# Minibinder variants against an FdhE homolog

The target was the protein FdhE homolog from Betaproteobacteria.

Target sequence: MSLNPNQNISATDGVIPPSSDPIEVCQPQKAAVFADRARRFDTLAADHSLGEYLRFLGRVTRLQHECLQDHPEVPLPDADALARAAGYGMPPLPVGDWPRDPAWRAHLRRILTGLREGASPEVIAVLDALAKAADDELEKLADAVLANDYTVDNAGGLPLVAAALQVYWTHMAAAPALSGLKRLDVPNVCPCCGSLAVASVLRIGGEVANLRYLHCSVCNTEWNMVRAKCVSCGGLEKVSYRHIEGGSEAVRAECCESCHSYLKIAQQDKDPLVDPVADDLATLALDILVDEAGFERAGPNPLFIPGNAE

Starting binder sequence: MKLDLENLTPAQREQLEHFTRRFFPPHADAAAKAKTFEDLPPFFRPNILFVGEPILKMFNPDGSLRED

Predicted structure:
């Protein structure tokens, strides 16, 4: 209710959004990101060809949520490190250079234990192999995940390693010290950790047009990128959209005709409950069809990391 | 529950190989050569059960997407 009765605010169409720029970088919400994603996986799994897979990932994501709520304090960049990163236009928590705290391995072991009940013999074999791995072997697998390098042994366990690393990086990215980040000069990488996006989300944010946010594949940070530009090459040439008739109404492949990359875009105005990670994995048939049309993904989904080379 | 590799049509086997090369390149040759599920590398078997088999069932034998 207005404090001034003479200003019965008839929403003046379109006047308010031009007074502010879109929020450039959004931190992950620690209490919500994995809980909402786990719920989304369960919803998507119903009557779905990939239902067993999506339900399994819902279980993984629920364990990620629990680990995140119980996350111990870990080292973060201090004020000087944050200022240097900002001054050089670099992410403050770079996945390639950040010394990893052992907490991420504790998360992995908790996830492995929590998945065992009800798991198939094939899944149990992967769980047991990771549970027996020495700490230095787990660190090599973490390097592989974060570099998108599939040449390591035991690559079949990489999605579970990725799940634990996502907890760790999400915890750090959500810290108050990491607030206030700005987009980088290289706009297609995460301003927090430097990783590639798993997908875009088209969010309701303006009176005239919805805003495109890229969703980090590792730390769940989101950052705005203008819709006119290709996610990968930044080109302004023709972008085409592909979808599966009769499939998800909310998810399309956003394809660049210039560099032949694509990323999926999840449309919040079509389904307010979209999750860029879960909805990506629920639409793998679209990846197959878009690949046949000659396009390649601009960024990975770490929960679907391919196996290693022989 | 196990994928029946012995009864795939030539188009289905080509699609499995293409899918594997795209998304699981280290396992593509093994998947192309496998006659039974037990011929697949053990660490690849969960990917086949969770994703590979359901993906093949989403498509007609000619590679087009099923409408039901």
């Amino acid at each position: 209710m207005s404090l001034n009765p003479n200003q019965n605010i008839s929403a003046t169409d379109g006047v308010i959004p031009p007074s502010s720029d879109p929020i450039e970088v959004c931190q992950p919400q620690k209490a919500a990101v994995f809980a909402d994603r786990a719920r989304r996986f369960d919803t998507l799994a119903a009557d779905h060809s990939l239902g067993e897979y999506l339900r399994f990932l819902g279980r993984v994501t629920r364990l990620q949520h629990e680990c995140l709520q119980d996350h111990p304090e870990v080292p973060l960049p201090d004020a000087d490190a944050l200022a240097r990163a900002a001054g050089y236009g670099m992410p403050p928590l770079p996945v390639g250079d950040w010394p990893r705290d052992p907490a991420w391995r504790a998360h992995l072991r908790r996830i492995l234990t929590g998945l065992r009940e009800g798991a198939s013999p094939e899944v149990i074999a992967v769980l047991d192999a990771l549970a027996k791995a020495a700490d230095d072997e787990l660190e090599k697998l973490a390097d592989a995940v974060l570099a998108n390098d599939y040449t390591v042994d035991n690559a079949g366990g990489l999605p579970l390693v990725a799940a634990a690393l996502q907890v760790y990086w999400t915890h750090m990215a959500a810290a108050p010290a990491l607030s206030g980040l700005k987009r980088l000069d290289v706009p297609n990488v995460c301003p927090c950790c430097g990783s590639l996006a798993v997908a875009s989300v088209l969010r309701i944010g303006g009176e005239v047009a919805n805003l495109r946010y890229l969703h980090c594949s590792v730390c769940n940070t989101e950052w705005n990128m203008v819709r006119a530009k290709c996610v990968s090459c930044g080109g302004l040439e023709k972008v085409s959209y592909r979808h599966i008739e009769g499939g998800s109404e909310a998810v399309r492949a956003e394809c660049c005709e210039s560099c032949h990359s694509y990323l999926k875009i999840a449309q919040q105005d079509k389904d307010p409950l979209v999750d860029p990670v879960a909805d990506d994995l629920a639409t793998l048939a679209l990846d197959i069809l878009v690949d046949e049309a000659g396009f390649e993904r601009a960024g990975p989904n770490p929960l679907f990391i391919p196996g290693n080379a022989e | 529950m196990k994928l029946d590799l012995e009864n795939l049509t030539p188009a289905q086997r080509e699609q499995l190989e293409h899918f594997t090369r795209r998304f699981f390149p280290p396992h593509a040759d093994a998947a192309a050569k496998a006659k039974t599920f037990e011929d697949l590398p053990p660490f690849f078997r969960p990917n086949i059960l969770f994703v590979g088999e359901p993906i093949l069932k989403m498509f007609n034998p000619d590679g087009s997407l099923r409408e039901d």

All structures, and the effect of every replacement, came from computational prediction rather than measurement.

## Helix 3 and the loop after helix 1

The starting binder served as the first template, the best design so far on which each mutant was built. F50V shortened a residue in binder helix 3 whose ring lay among target E52, Y53, F56 and V123. Predicted affinity decreased. The mutant could not be placed reliably on the target, perhaps because valine was too short to reach across this largely aromatic patch.

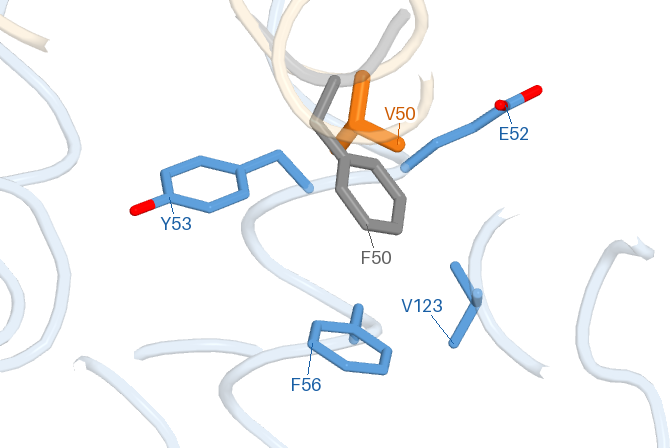
F50V beside target E52, Y53, F56 and V123, with the old side chain in gray, the new one in orange and target residues in blue. Only one of the repeated predictions is pictured each time, with dashes for its possible hydrogen bonds; the text goes by what most predictions agree on, which may be fewer bonds.

R45S removed a helix 3 arginine that rested against target E122. The calculation disfavored this mutant and gave it no dependable binding position. Serine may have lacked the length and positive charge that suited the neighboring glutamate.

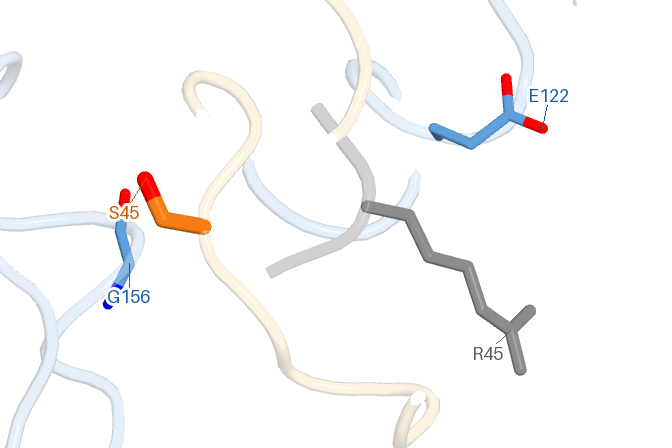
R45S, laid onto the template's pose, with target E122 and G156.

In the loop after binder helix 1, F24 touched target F304, and F24A cut it back to a methyl group. The mutant was expected to be a weaker binder. Its placement was uncertain, but losing the contact between two aromatic rings was a plausible cause.

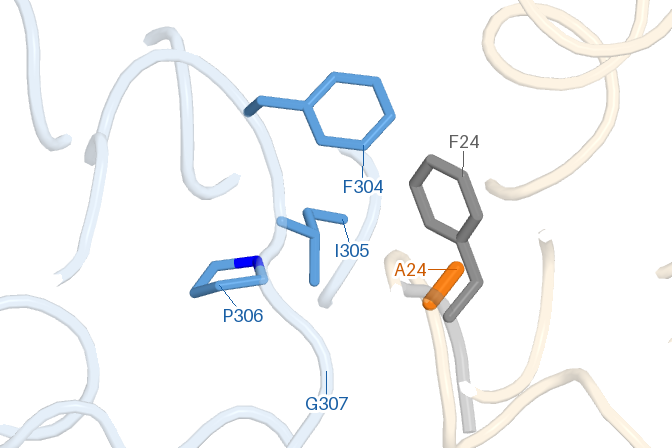
F24A near target F304, I305, P306 and G307.

P46A replaced the helix 3 proline that sat against target E122, V123 and V126. Predicted affinity fell, and no clear bound arrangement emerged. Alanine usually suits a helix better than proline, so the ring may have supplied a particular fit or local backbone shape.

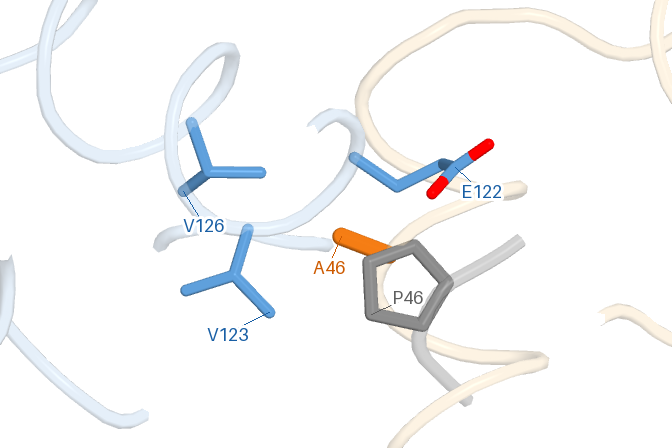
P46A facing target E122, V123 and V126.

P46K put a long, positive side chain at the same site, next to target E122 and the two valines. It was disfavored, and the modelled complex was again unreliable. Any attraction to the glutamate apparently did not make up for the compact proline.

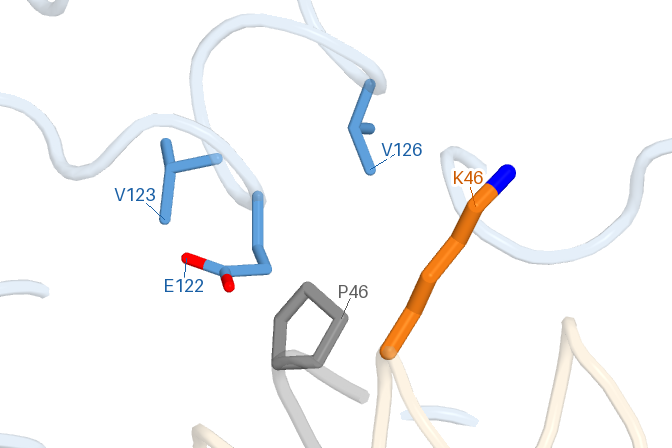
P46K with target E122, V123 and V126.

Binder L49, also in helix 3, leaned on target E122, and L49F made it aromatic. The prediction was for weaker binding, so the starting design remained the template. There was no trustworthy structure to show why, though a rigid ring may have fitted less easily than leucine.

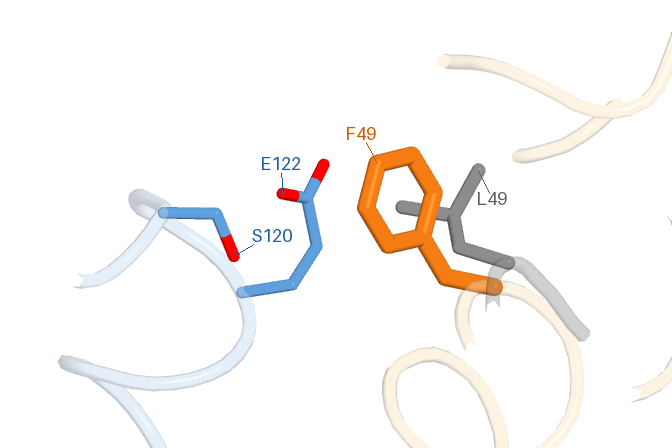
L49F next to target S120 and E122.

## Helix 3 opposite target Y53 and G156

N47W introduced a large aromatic side chain where the binder's asparagine had made no consistent target contact. Predicted affinity increased greatly, and the mutant became the template. W47 lay against target Y53, G156, P159 and F304 and formed a hydrogen bond to the G156 backbone. The gain could have come from these contacts, from removing a polar amide poorly suited to nonpolar surroundings, or from both.

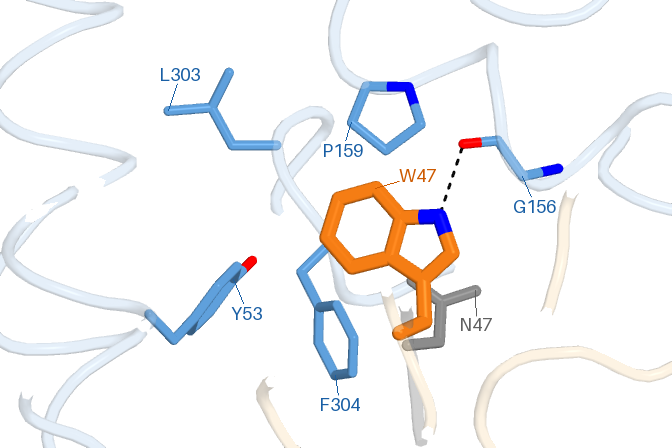
N47W among target Y53, G156, P159, L303 and F304.

On this template, F50G removed the whole side chain that met target E52, Y53, F56 and V123. The calculation strongly disfavored it. G50 only grazed target L50 and Y53. Together with F50V, this suggested that the patch needed a large hydrophobic group, and glycine may also have loosened the helix.

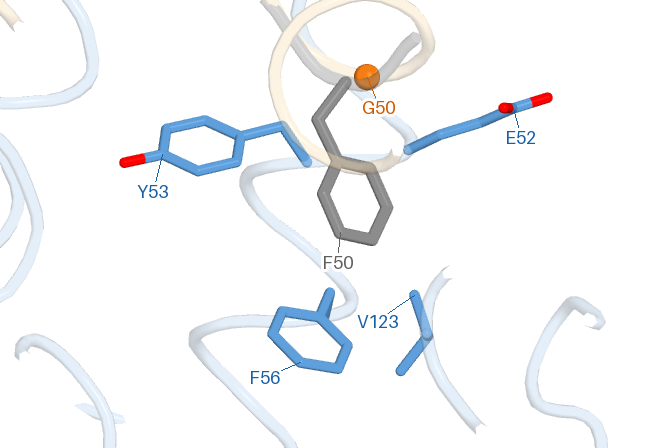
F50G opposite target E52, Y53, F56 and V123.

W47T exchanged the tryptophan touching target Y53, G156, P159 and F304 for a small, branched residue. Predicted affinity was essentially unchanged, and the template kept W47. T47 had no persistent target partner, but binder V51 gained contact with target L50, and binder I55 with target L284. Tryptophan's own contacts therefore seemed dispensable: either packing elsewhere compensated, or much of the earlier gain came from losing asparagine.

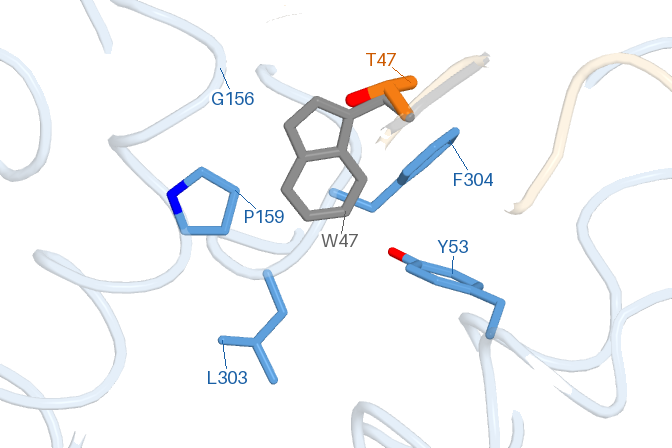
W47T with target Y53, G156, P159, L303 and F304.

F43E placed an acidic residue in helix 3, where phenylalanine had touched target V126, A129, N154, G156 and G157. This mutant was expected to be a stronger binder and was carried forward. E43 stayed against N154 and G156 and made a hydrogen bond to the N154 backbone, suggesting that a polar group suited this stretch of the target. Other shifts may have contributed: binder W47 reached target F56 and binder V51 reached target L284, although binder R22 lost its salt bridge to target D291.

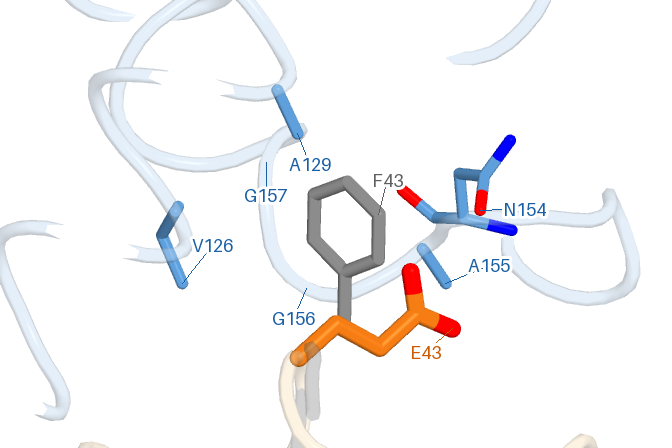
F43E alongside target V126, A129 and N154 to G157.

## The prolines facing target Y150 and V123

With W47 and E43 in place, P26D altered a binder loop proline that contacted target Y150 and T151. Predicted affinity decreased. D26 retained only T151. Elsewhere, binder R22 lost a hydrogen bond to the target P306 backbone, while binder F24 and E43 stopped packing against target F304 and N154, respectively. The added charge or the missing ring may have disturbed the loop and its neighbors.

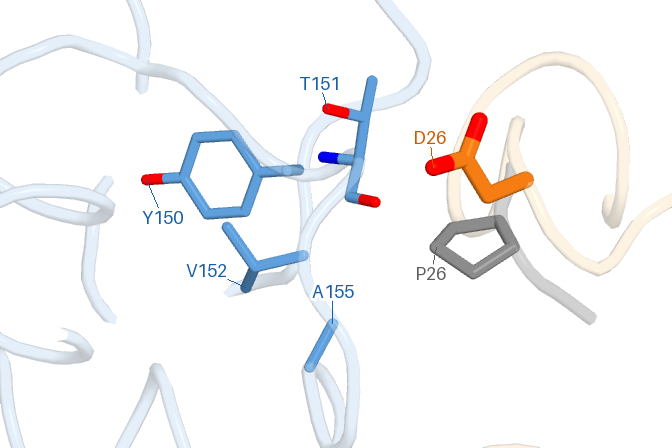
P26D near target Y150, T151, V152 and A155.

P46I substituted a bulkier hydrophobic residue for the proline lying against target E122, V123 and V126. A much weaker binder was predicted. I46 touched the same residues, so its own contacts did not explain the drop. Farther away, binder F24 lost target F304, binder F19 gained target I288, and binder R22 moved from target P306 and R297 to a salt bridge with D291. Since alanine, lysine and isoleucine were all disfavored, proline's shape or backbone geometry probably mattered.

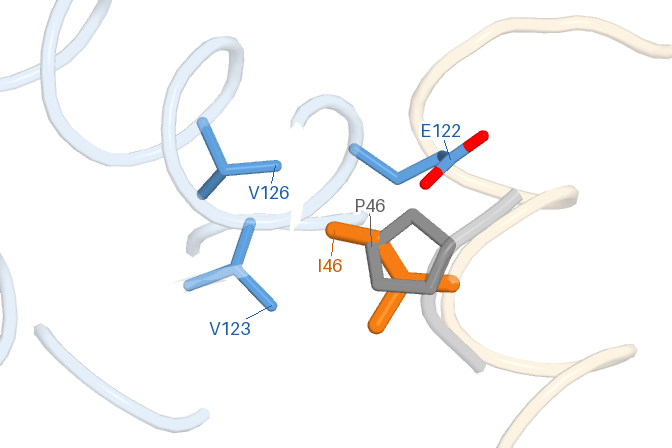
P46I against target E122, V123 and V126.

P26A put a small, neutral residue in place of the proline beside target Y150 and T151. The calculation showed no clear preference, and P26 stayed in the template. Like aspartate, alanine kept T151 and lost Y150. The P26D penalty thus probably arose from aspartate itself, rather than from losing the ring or the tyrosine contact.

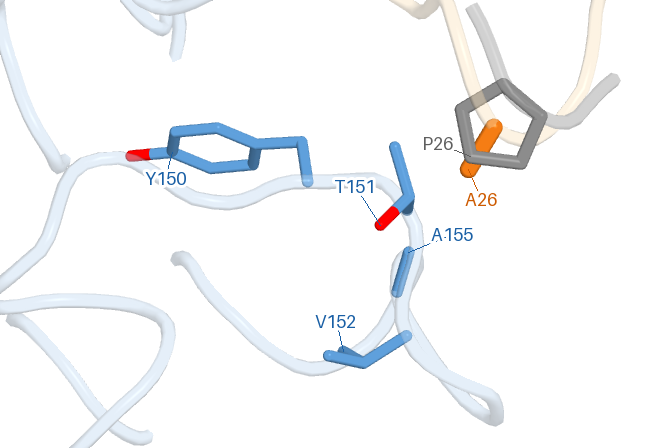
P26A with target Y150, T151, V152 and A155.

## Helix 1 and its adjoining loop

R22Q neutralized a helix 1 arginine that, in this template, hydrogen bonded to the target P306 backbone and lay against the similarly charged target R297. Predicted affinity held about level, and R22 was retained. Q22 instead bonded to the backbone of target D287 and touched D291, while binder P25 gained target P306 and binder P26 lost target T151. One set of polar interactions may simply have substituted for another.

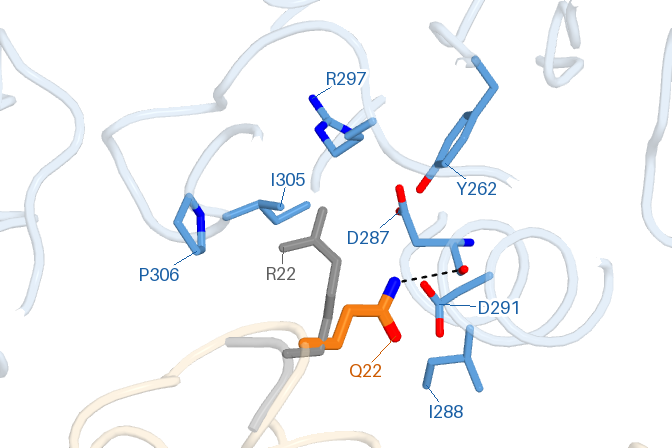
R22Q amid target residues including D287, D291, R297 and P306.

H27F changed a binder loop histidine that only brushed target A155 and G156. The calculation favored this replacement, and it was kept. F27 settled against both residues, plausibly because a nonpolar ring matched their small, exposed surfaces better. The neighboring contacts also shifted: binder F19 moved from target F304 to I288, and binder R22 left target R297 and regained its salt bridge with D291. That aspartate also gained contact with binder F23 but lost a hydrogen bond from binder H18.

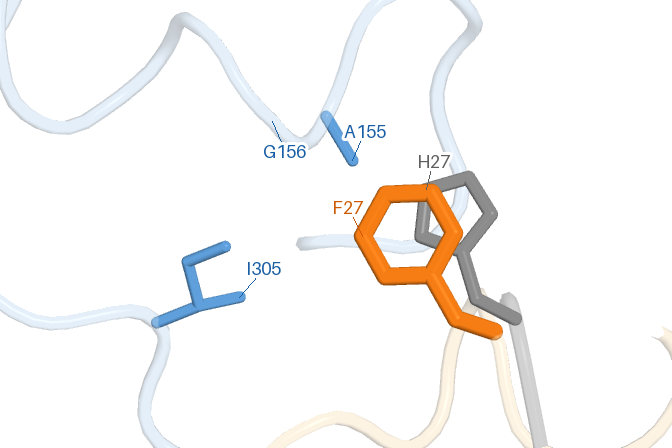
H27F beside target A155, G156 and I305.

## The whole interface

The best design overall combined H27F, F43E and N47W. It was expected to be a far stronger binder than the start, and its interface was predicted with confidence.

Final binder sequence: MKLDLENLTPAQREQLEHFTRRFFPPFADAAAKAKTFEDLPPEFRPWILFVGEPILKMFNPDGSLRED

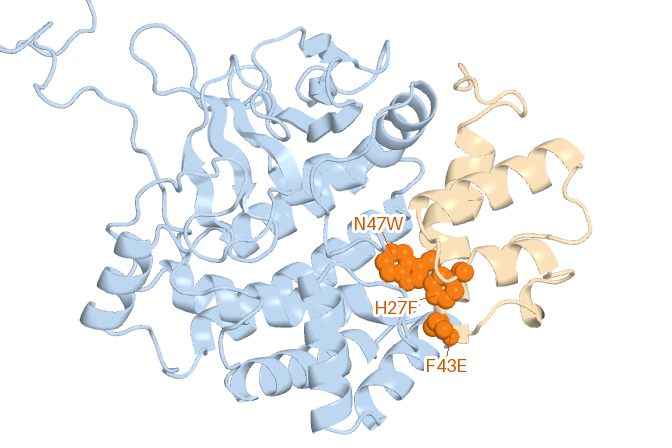
The final complex, with the target in pale blue, the binder in pale orange and side chains that differ from the start as orange spheres.

The predictions favored a mostly hydrophobic interface centered on binder helix 3. Its clearest needs were a large ring at F50 for the patch around target Y53 and F56, and proline at position 46 against target V123 and V126. Beside target E122, binder R45 was preferred to serine and L49 to phenylalanine. Position 43 did better with a glutamate able to hydrogen bond to the target backbone, and position 47 accepted tryptophan or threonine.

In the binder loop, the calculation favored phenylalanine at position 24 against target F304 and at position 27 against target A155 and G156. Position 22 tolerated glutamine, and position 26 alanine. Binder F19, F23, I55 and F59 surrounded target I288, but their importance was untested. By these predictions, the choices to avoid were small residues at binder positions 24 and 50, aspartate at 26, asparagine at 47, and replacing P46.